# Mutating a minibinder against an IclR family regulator

Our target is a DNA-binding IclR family transcriptional regulator from Burkholderiales.

Here is its sequence: MSASSDKALSAPIRKSCDLFRLLAGHVVLGLAPGEIAKGLDVSPSWVSVNLPALAAETGFVEQVPGTNRWRLGPALARIGITVATELNAARQNLDELSRRYATPL

And here is the starting minibinder: SELLPFDDDELEDPNNGFVYIQKVKLSDDPAKEYFINILYNTKEGKYYAFLIEQEGDDAKALAKIEVSESEVPQ

Structure prediction before any mutation:
Amino acid sequence: MSASSDKALSAPIRKSCDLFRLLAGHVVLGLAPGEIAKGLDVSPSWVSVNLPALAAETGFVEQVPGTNRWRLGPALARIGITVATELNAARQNLDELSRRYATPL
Amino acid sequence: SELLPFDDDELEDPNNGFVYIQKVKLSDDPAKEYFINILYNTKEGKYYAFLIEQEGDDAKALAKIEVSESEVPQ
């Protein structure tokens, strides 16, 4: 087994990605800091400093209004919408091109 | 202000809400980061400042003090 050579991500990057996947299951109500710490196998102190920093600097997470819970932020949702929109536009352009070449002489 | 006792699980207390965070320089060691993290405890009605040390994926609270609302940065 070559576990050490198979892991290219630095731990901070891996934990950030794991955070997004964890919160993707809780998009409306979010998760409390203790639930996040447990789900990521990090200390409560890690959550306490990194979630606010991520929120302030990226908008990829946010506090649920009126609570101390965290959820995915709208900036991350907009990235997903951009991907879907651009792929749909590309598909429409390819369909149009196919129709142009499929027209008989 | 006097250092208060605390357990690290206080940082996961649902009554502690995030208020303010500031990175501070306490060491020339590039592997270590230090933060002043201010929380508001809704049950106690008090603000607490924690000094947190982070090294890679590891973070721990080193100290806790009570602060007044007027001491919270804008």
């Amino acid at each position: 087994m070559s576990a050490s050579s198979d892991k290219a991500l630095s731990a901070p990057i891996r934990k950030s990605c794991d955070l997004f996947r964890l919160l993707a299951g809780h998009v409306v109500l979010g998760l409390a800091p203790g639930e996040i710490a447990k789900g990521l196998d990090v200390s409560p102190s890690w959550v306490s400093v990194n979630l606010p920093a991520l929120a302030a600097e990226t908008g990829f997470v946010e506090q649920v209004p009126g609570t101390n819970r965290w959820r995915l932020g709208p900036a991350l949702a907009r990235i997903g919408i951009t991907v879907a929109t651009e792929l749909n536009a590309a598909r429409q352009n390819l369909d149009e091109l196919s129709r142009r070449y499929a027209t008989p002489l | 202000s006097e250092l208060l006792p605390f357990d690290d699980d206080e940082l996961e207390d649902p009554n502690n809400g995030f208020v303010y965070i500031q990175k501070v320089k306490l060491s020339d060691d590039p592997a270590k980061e230090y933060f002043i993290n201010i929380l508001y405890n809704t049950k106690e009605g008090k603000y607490y400042a924690f000094l947190i040390e982070q090294e890679g994926d590891d973070a721990k609270a080193l100290a806790k003090i009570e602060v007044s609302e007027s001491e919270v940065p804008q």

Every structure and every verdict on binding comes from a computed prediction, not a measurement.

## Trial 1: D8E

We begin in the binder's first helix, where D8 hydrogen-bonds to the target's S45. The mutation D8E keeps the negative charge and lengthens the side chain by a carbon.

Following D8E, the complex shows improved predicted binding, and this variant becomes the current lead. E8 keeps the hydrogen bond, also bonds to the backbone of S45, and rests against target P44. Binder E12 picks up target P33. The extra reach probably lets the carboxylate settle better against this end of the target helix.

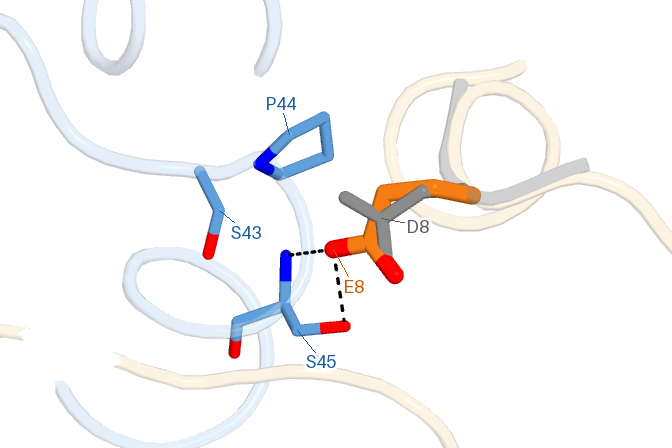
D8E beside target S43, P44 and S45, with the old side chain in gray, the new one in orange and the target's residues in blue. Each close-up shows one of several predicted models, with close polar atoms joined by dashes; the text goes by what most predictions agree on, which may be fewer bonds.

## Trial 2: F18T

On the binder's first strand, F18 lies against target P52. F18T trades its aromatic ring for a small, polar side chain.

Predicted binding goes down sharply, so we keep F18. The variant cannot be placed on the target with confidence, which leaves no new contacts to describe. A reasonable inference is that the ring helps anchor the binder and threonine is too small to substitute.

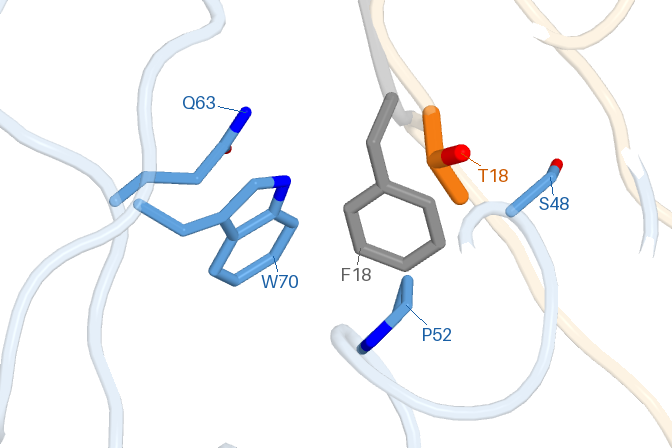
F18T, with the variant laid onto the earlier design's pose, near target S48, P52, Q63 and W70.

## Trial 3: G17I

Next door, binder G17 makes no lasting contact with the target. G17I puts a branched hydrophobic side chain where there is none.

The prediction marks G17I as affinity-enhancing, and we carry it forward. I17 lies against G66 and T67 in a target loop. Binder F18 gains a backbone hydrogen bond to target Q63, and binder I21 reaches target P52, although contacts with target P33, N68 and A11 drop away. Isoleucine may help both by covering the loop and by steadying the strand, a shape it favors far more than glycine does.

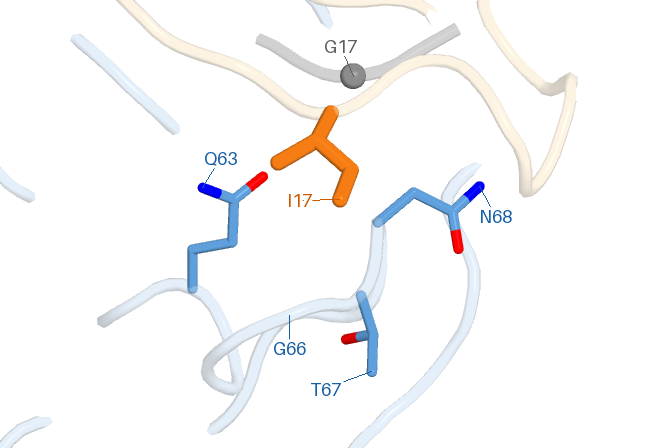
G17I with target Q63, G66, T67 and N68.

## Trial 4: I21L

Further along that strand, binder I21 touches V49 and P52 on the target helix. I21L keeps the size but moves the branch point outward.

As a variant of the current lead, I21L is predicted to be a stronger binder, so it joins D8E/G17I. L21 holds V49 and P52 and adds target A53. Elsewhere, contacts with target P33 and A11 return, while binder N37 loses its hydrogen bond to the backbone of target S48. Leucine's shape seems to fit this nonpolar patch better.

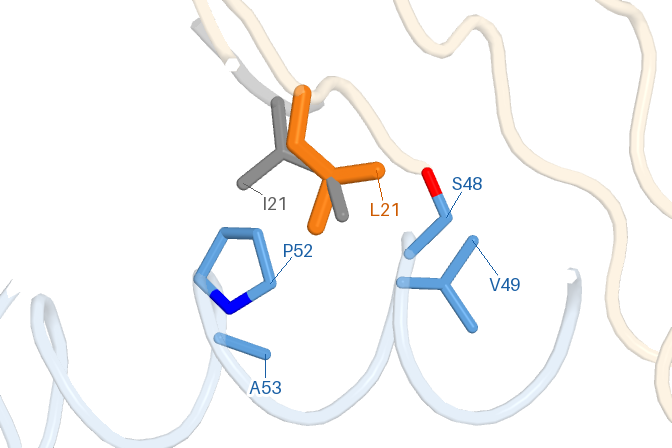
I21L with target S48, V49, P52 and A53.

## Trial 5: F18P

In the current lead, binder F18 touches target P52, Q63 and W70, and its backbone hydrogen-bonds to Q63. Now consider F18P.

The F18P variant is expected to bind much less tightly, and we set it aside. P18 keeps the contacts with Q63 and touches target N68, but P52 and W70 are left behind. Proline may also strain the strand. Taken with F18T, this suggests that the position needs a large nonpolar side chain.

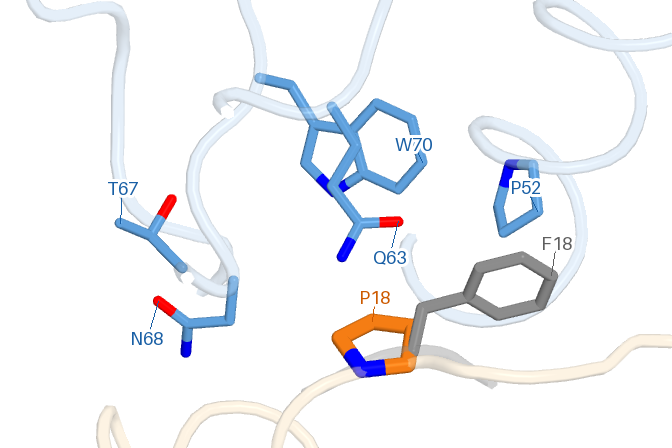
F18P with target P52, Q63, T67, N68 and W70.

## Trial 6: L21Y

Binder L21 sits on target V49, P52 and A53. L21Y brings in a longer, aromatic side chain tipped with a hydroxyl.

In the model, L21Y renders the binder less sticky toward the target, so leucine stays. Y21 keeps P52 and A53 and extends to target A56, but gives up V49. Binder E8, N37 and I52 also lose packing against the same helix, though some contacts appear elsewhere. The ring may be too bulky to sit where isoleucine and leucine both reach V49.

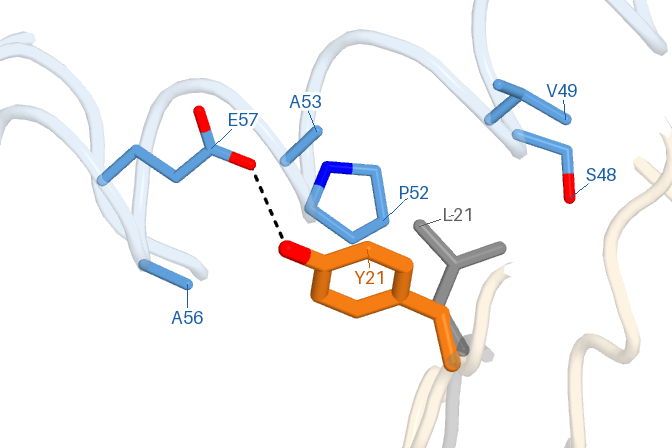
L21Y with the target's S48, V49, P52, A53, A56 and E57.

## Trial 7: E12F

Back in the first helix, binder E12 leans on target P33, G34 and P44. E12F replaces its charge with an aromatic ring.

Following E12F, the complex shows essentially unchanged predicted binding, and the current lead stands. F12 keeps those partners, adds target A37, and makes a backbone hydrogen bond to target N68. Meanwhile, binder E8 loses its hold on target P44 and the S45 backbone. The gains and losses may simply cancel.

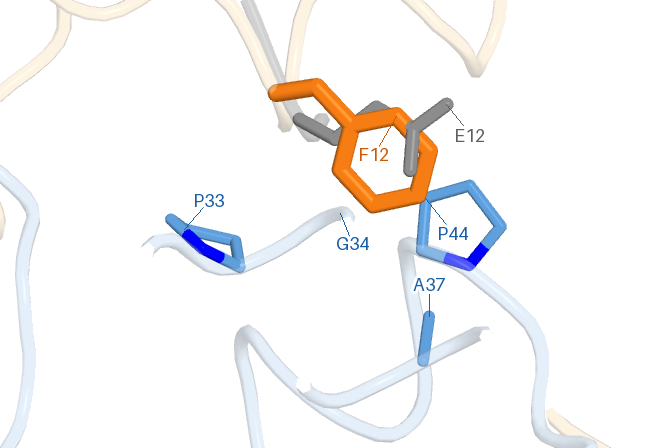
E12F with target P33, G34, A37 and P44.

## Trial 8: N37S

On the second strand, binder N37 rests against target S48 and hydrogen-bonds to it. N37S offers a shorter polar side chain.

Predicted binding stays about where it is, and we keep N37. S37 still hydrogen-bonds to S48, though neither it nor binder L11 now packs against that residue. Apparently a small hydrogen-bonding group is enough here.

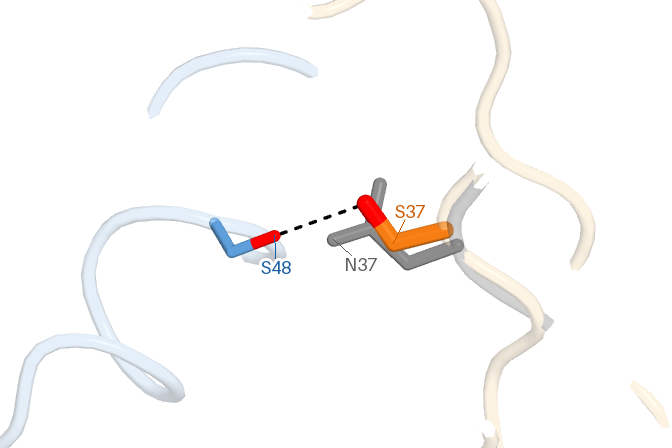
N37S beside target S48.

## Trial 9: A59L

On the fourth strand, binder A59 nestles against target S45 and W46, with a backbone hydrogen bond to target S43. A59L enlarges its methyl group to a branched chain.

The computed verdict on A59L is affinity-reducing, so alanine remains. L59 keeps the old contacts and reaches target V49. However, binder Q54 loses its hydrogen bond to target N50, and binder D57 trades target K15 for P12. The added bulk probably nudges the neighboring parts of the binder out of position.

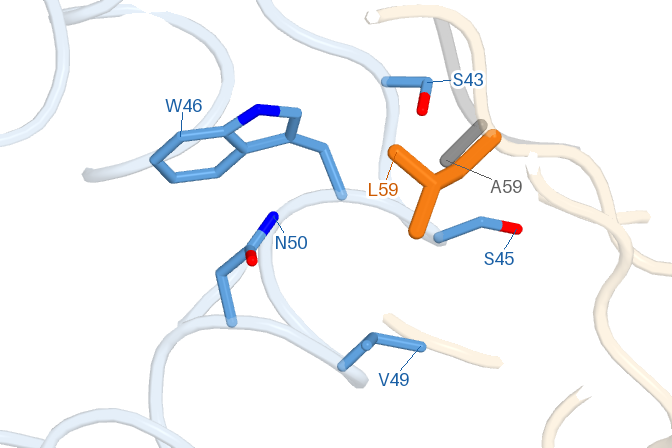
A59L with target S43, S45, W46, V49 and N50.

## Trial 10: D57E

Binder D57 sits in a loop and touches target A11 and K15. D57E lengthens it while preserving the charge.

As a variant of the current lead, D57E is predicted to be about equally effective, and it is not adopted. E57 keeps A11 but lets go of K15, which suggests that this lysine contact contributes little on its own.

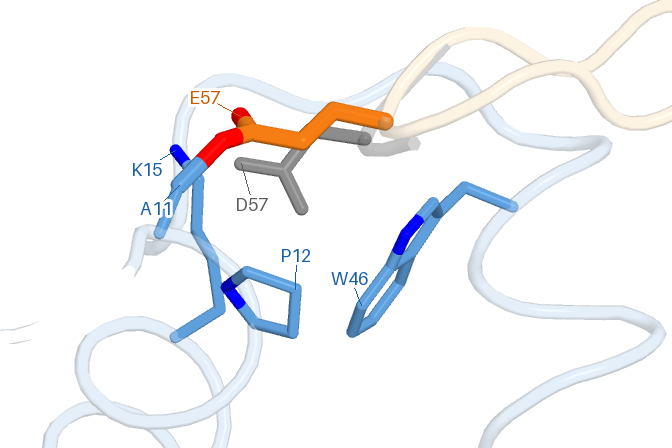
D57E with target A11, P12, K15 and W46.

## Trial 11: K60T

Binder K60, on the fourth strand, only grazes target S45. K60T removes a positive charge and shortens the side chain.

The K60T variant is expected to bind about as well as the current lead, which we retain. T60 likewise just brushes S45, with small shifts in contacts elsewhere. This side chain probably has little part in the interface.

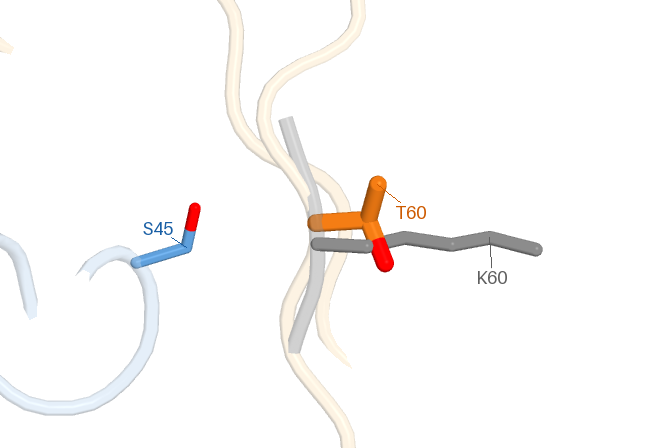
K60T beside target S45.

## Trial 12: E8L

We return to binder E8, which touches target P44 and hydrogen-bonds to both the side chain and backbone of target S45. E8L substitutes a hydrocarbon of roughly similar size.

In the prediction, E8L renders the binder far less sticky, and we keep glutamate. L8 finds no stable contact with the target. Its side chain cannot accept hydrogen bonds, which is the likely reason.

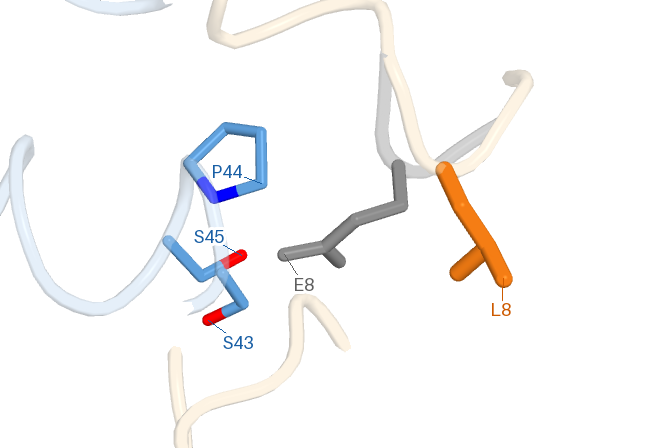
E8L with target S43, P44 and S45.

## Trial 13: E8K

At the same binder position, facing target P44 and S45, E8K supplies a long side chain of the opposite charge.

Following E8K, the complex shows severely impaired predicted binding, so E8 stays. K8 also fails to settle on the target, and binder E12 loses target P33. Lysine's amine donates hydrogen bonds but cannot accept them. Aspartate, glutamate, leucine and lysine together suggest that this site wants an acceptor with sufficient reach.

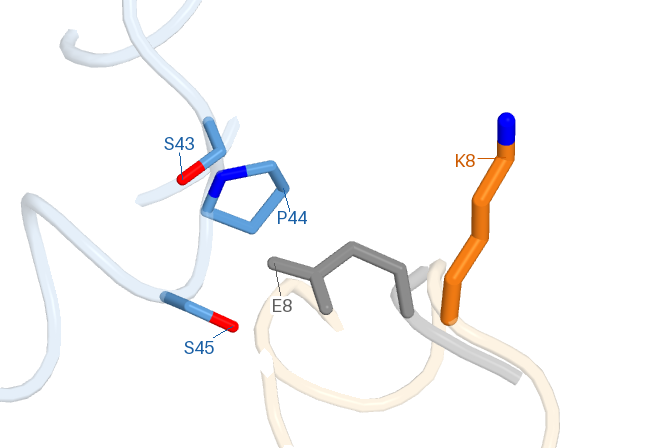
E8K with target S43, P44 and S45.

## Trial 14: N37T

Recall that binder N37 both touches and hydrogen-bonds to target S48. N37T places a branched, hydroxyl-bearing residue there.

Predicted binding more or less stays put, as does the current lead. T37 hydrogen-bonds to the backbone of S48, while binder D57 slips off target A11. Asparagine, serine and threonine each find a bond to S48, which may be why they fare alike.

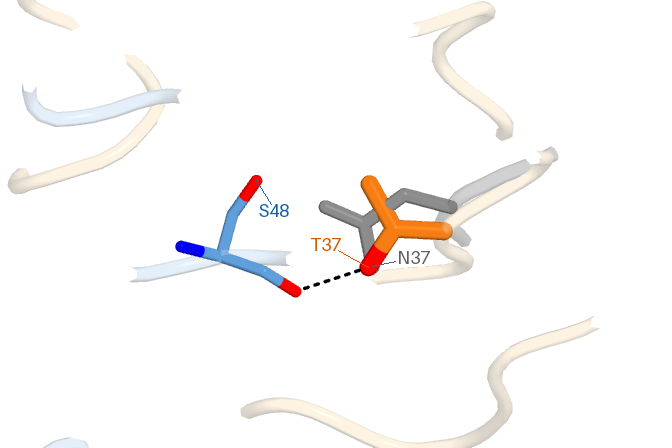
N37T beside target S48.

## Trial 15: L11F

In the first helix, binder L11 covers target P44, S45 and S48. L11F makes it larger and aromatic.

L11F is computed to be roughly affinity-neutral, and we stay with leucine. F11 covers the same residues, while binder E8, E12 and D57 each lose some packing. There seems to be room for a ring, but it finds no new partner.

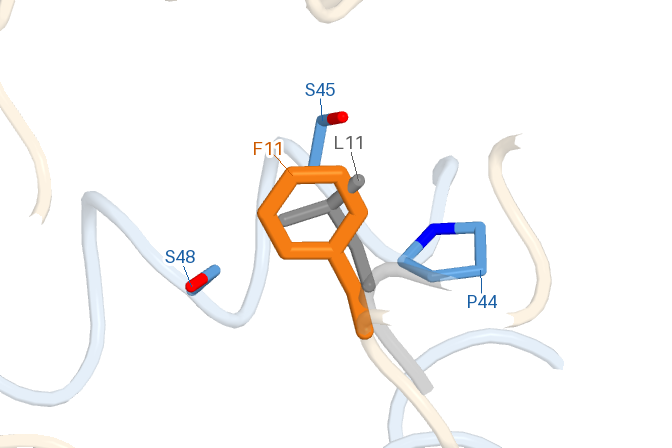
L11F with target P44, S45 and S48.

## Trial 16: I52V

On the third strand, binder I52 contacts target S45 and V49. I52V trims it by a carbon.

As a variant of the current lead, I52V is predicted to bind about equally well, and it is not carried forward. V52 keeps V49 but no longer reaches S45. That loss may matter little because other binder residues still surround S45.

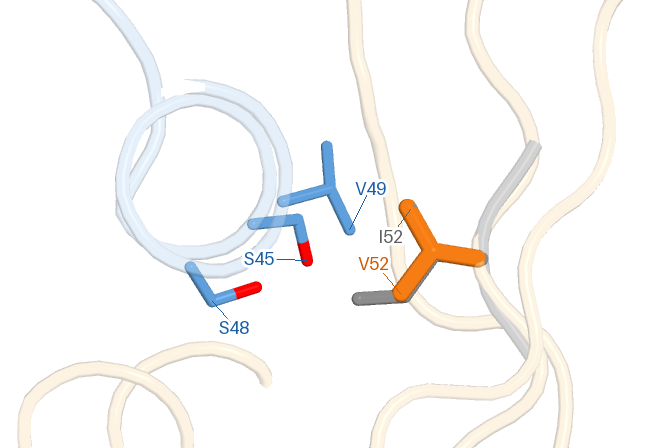
I52V with target S45, S48 and V49.

## D8E/G17I/I21L and what the target wants

The best-ranked design in the series is D8E/G17I/I21L. It has a confidently modelled interface and is predicted to bind far better than the starting design.

Here is its sequence: SELLPFDEDELEDPNNIFVYLQKVKLSDDPAKEYFINILYNTKEGKYYAFLIEQEGDDAKALAKIEVSESEVPQ

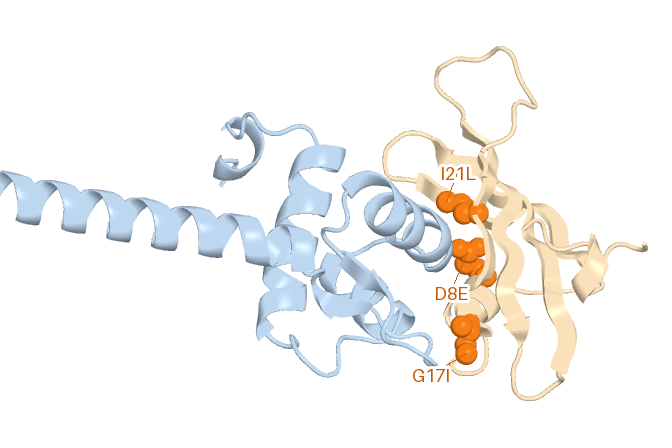
The whole final complex, with the target in pale blue, the binder in pale orange and the D8E/G17I/I21L side chains as orange spheres.

So what do the predictions favor? Above all, they favor glutamate at binder position 8, accepting hydrogen bonds from target S45, and phenylalanine at 18, lying against target P52, Q63 and W70. They also prefer isoleucine to glycine at 17, beside target T67, and leucine at 21, spanning target V49, P52 and A53. At binder position 59, they favor keeping the small alanine.

They are tolerant of the mutations tried at binder positions 11, 12, 52, 57 and 60, and of small hydrogen-bonding residues at 37. Binder F35, Q54 and A61 also contact the target, but no trial tests them.

They argue against a hydrophobic or positive side chain at 8, against giving up the aromatic ring at 18, and against extra bulk at 21 or 59. Against this target, reaching a new residue does not ensure better predicted binding, so check what the rest of the interface gives up in exchange.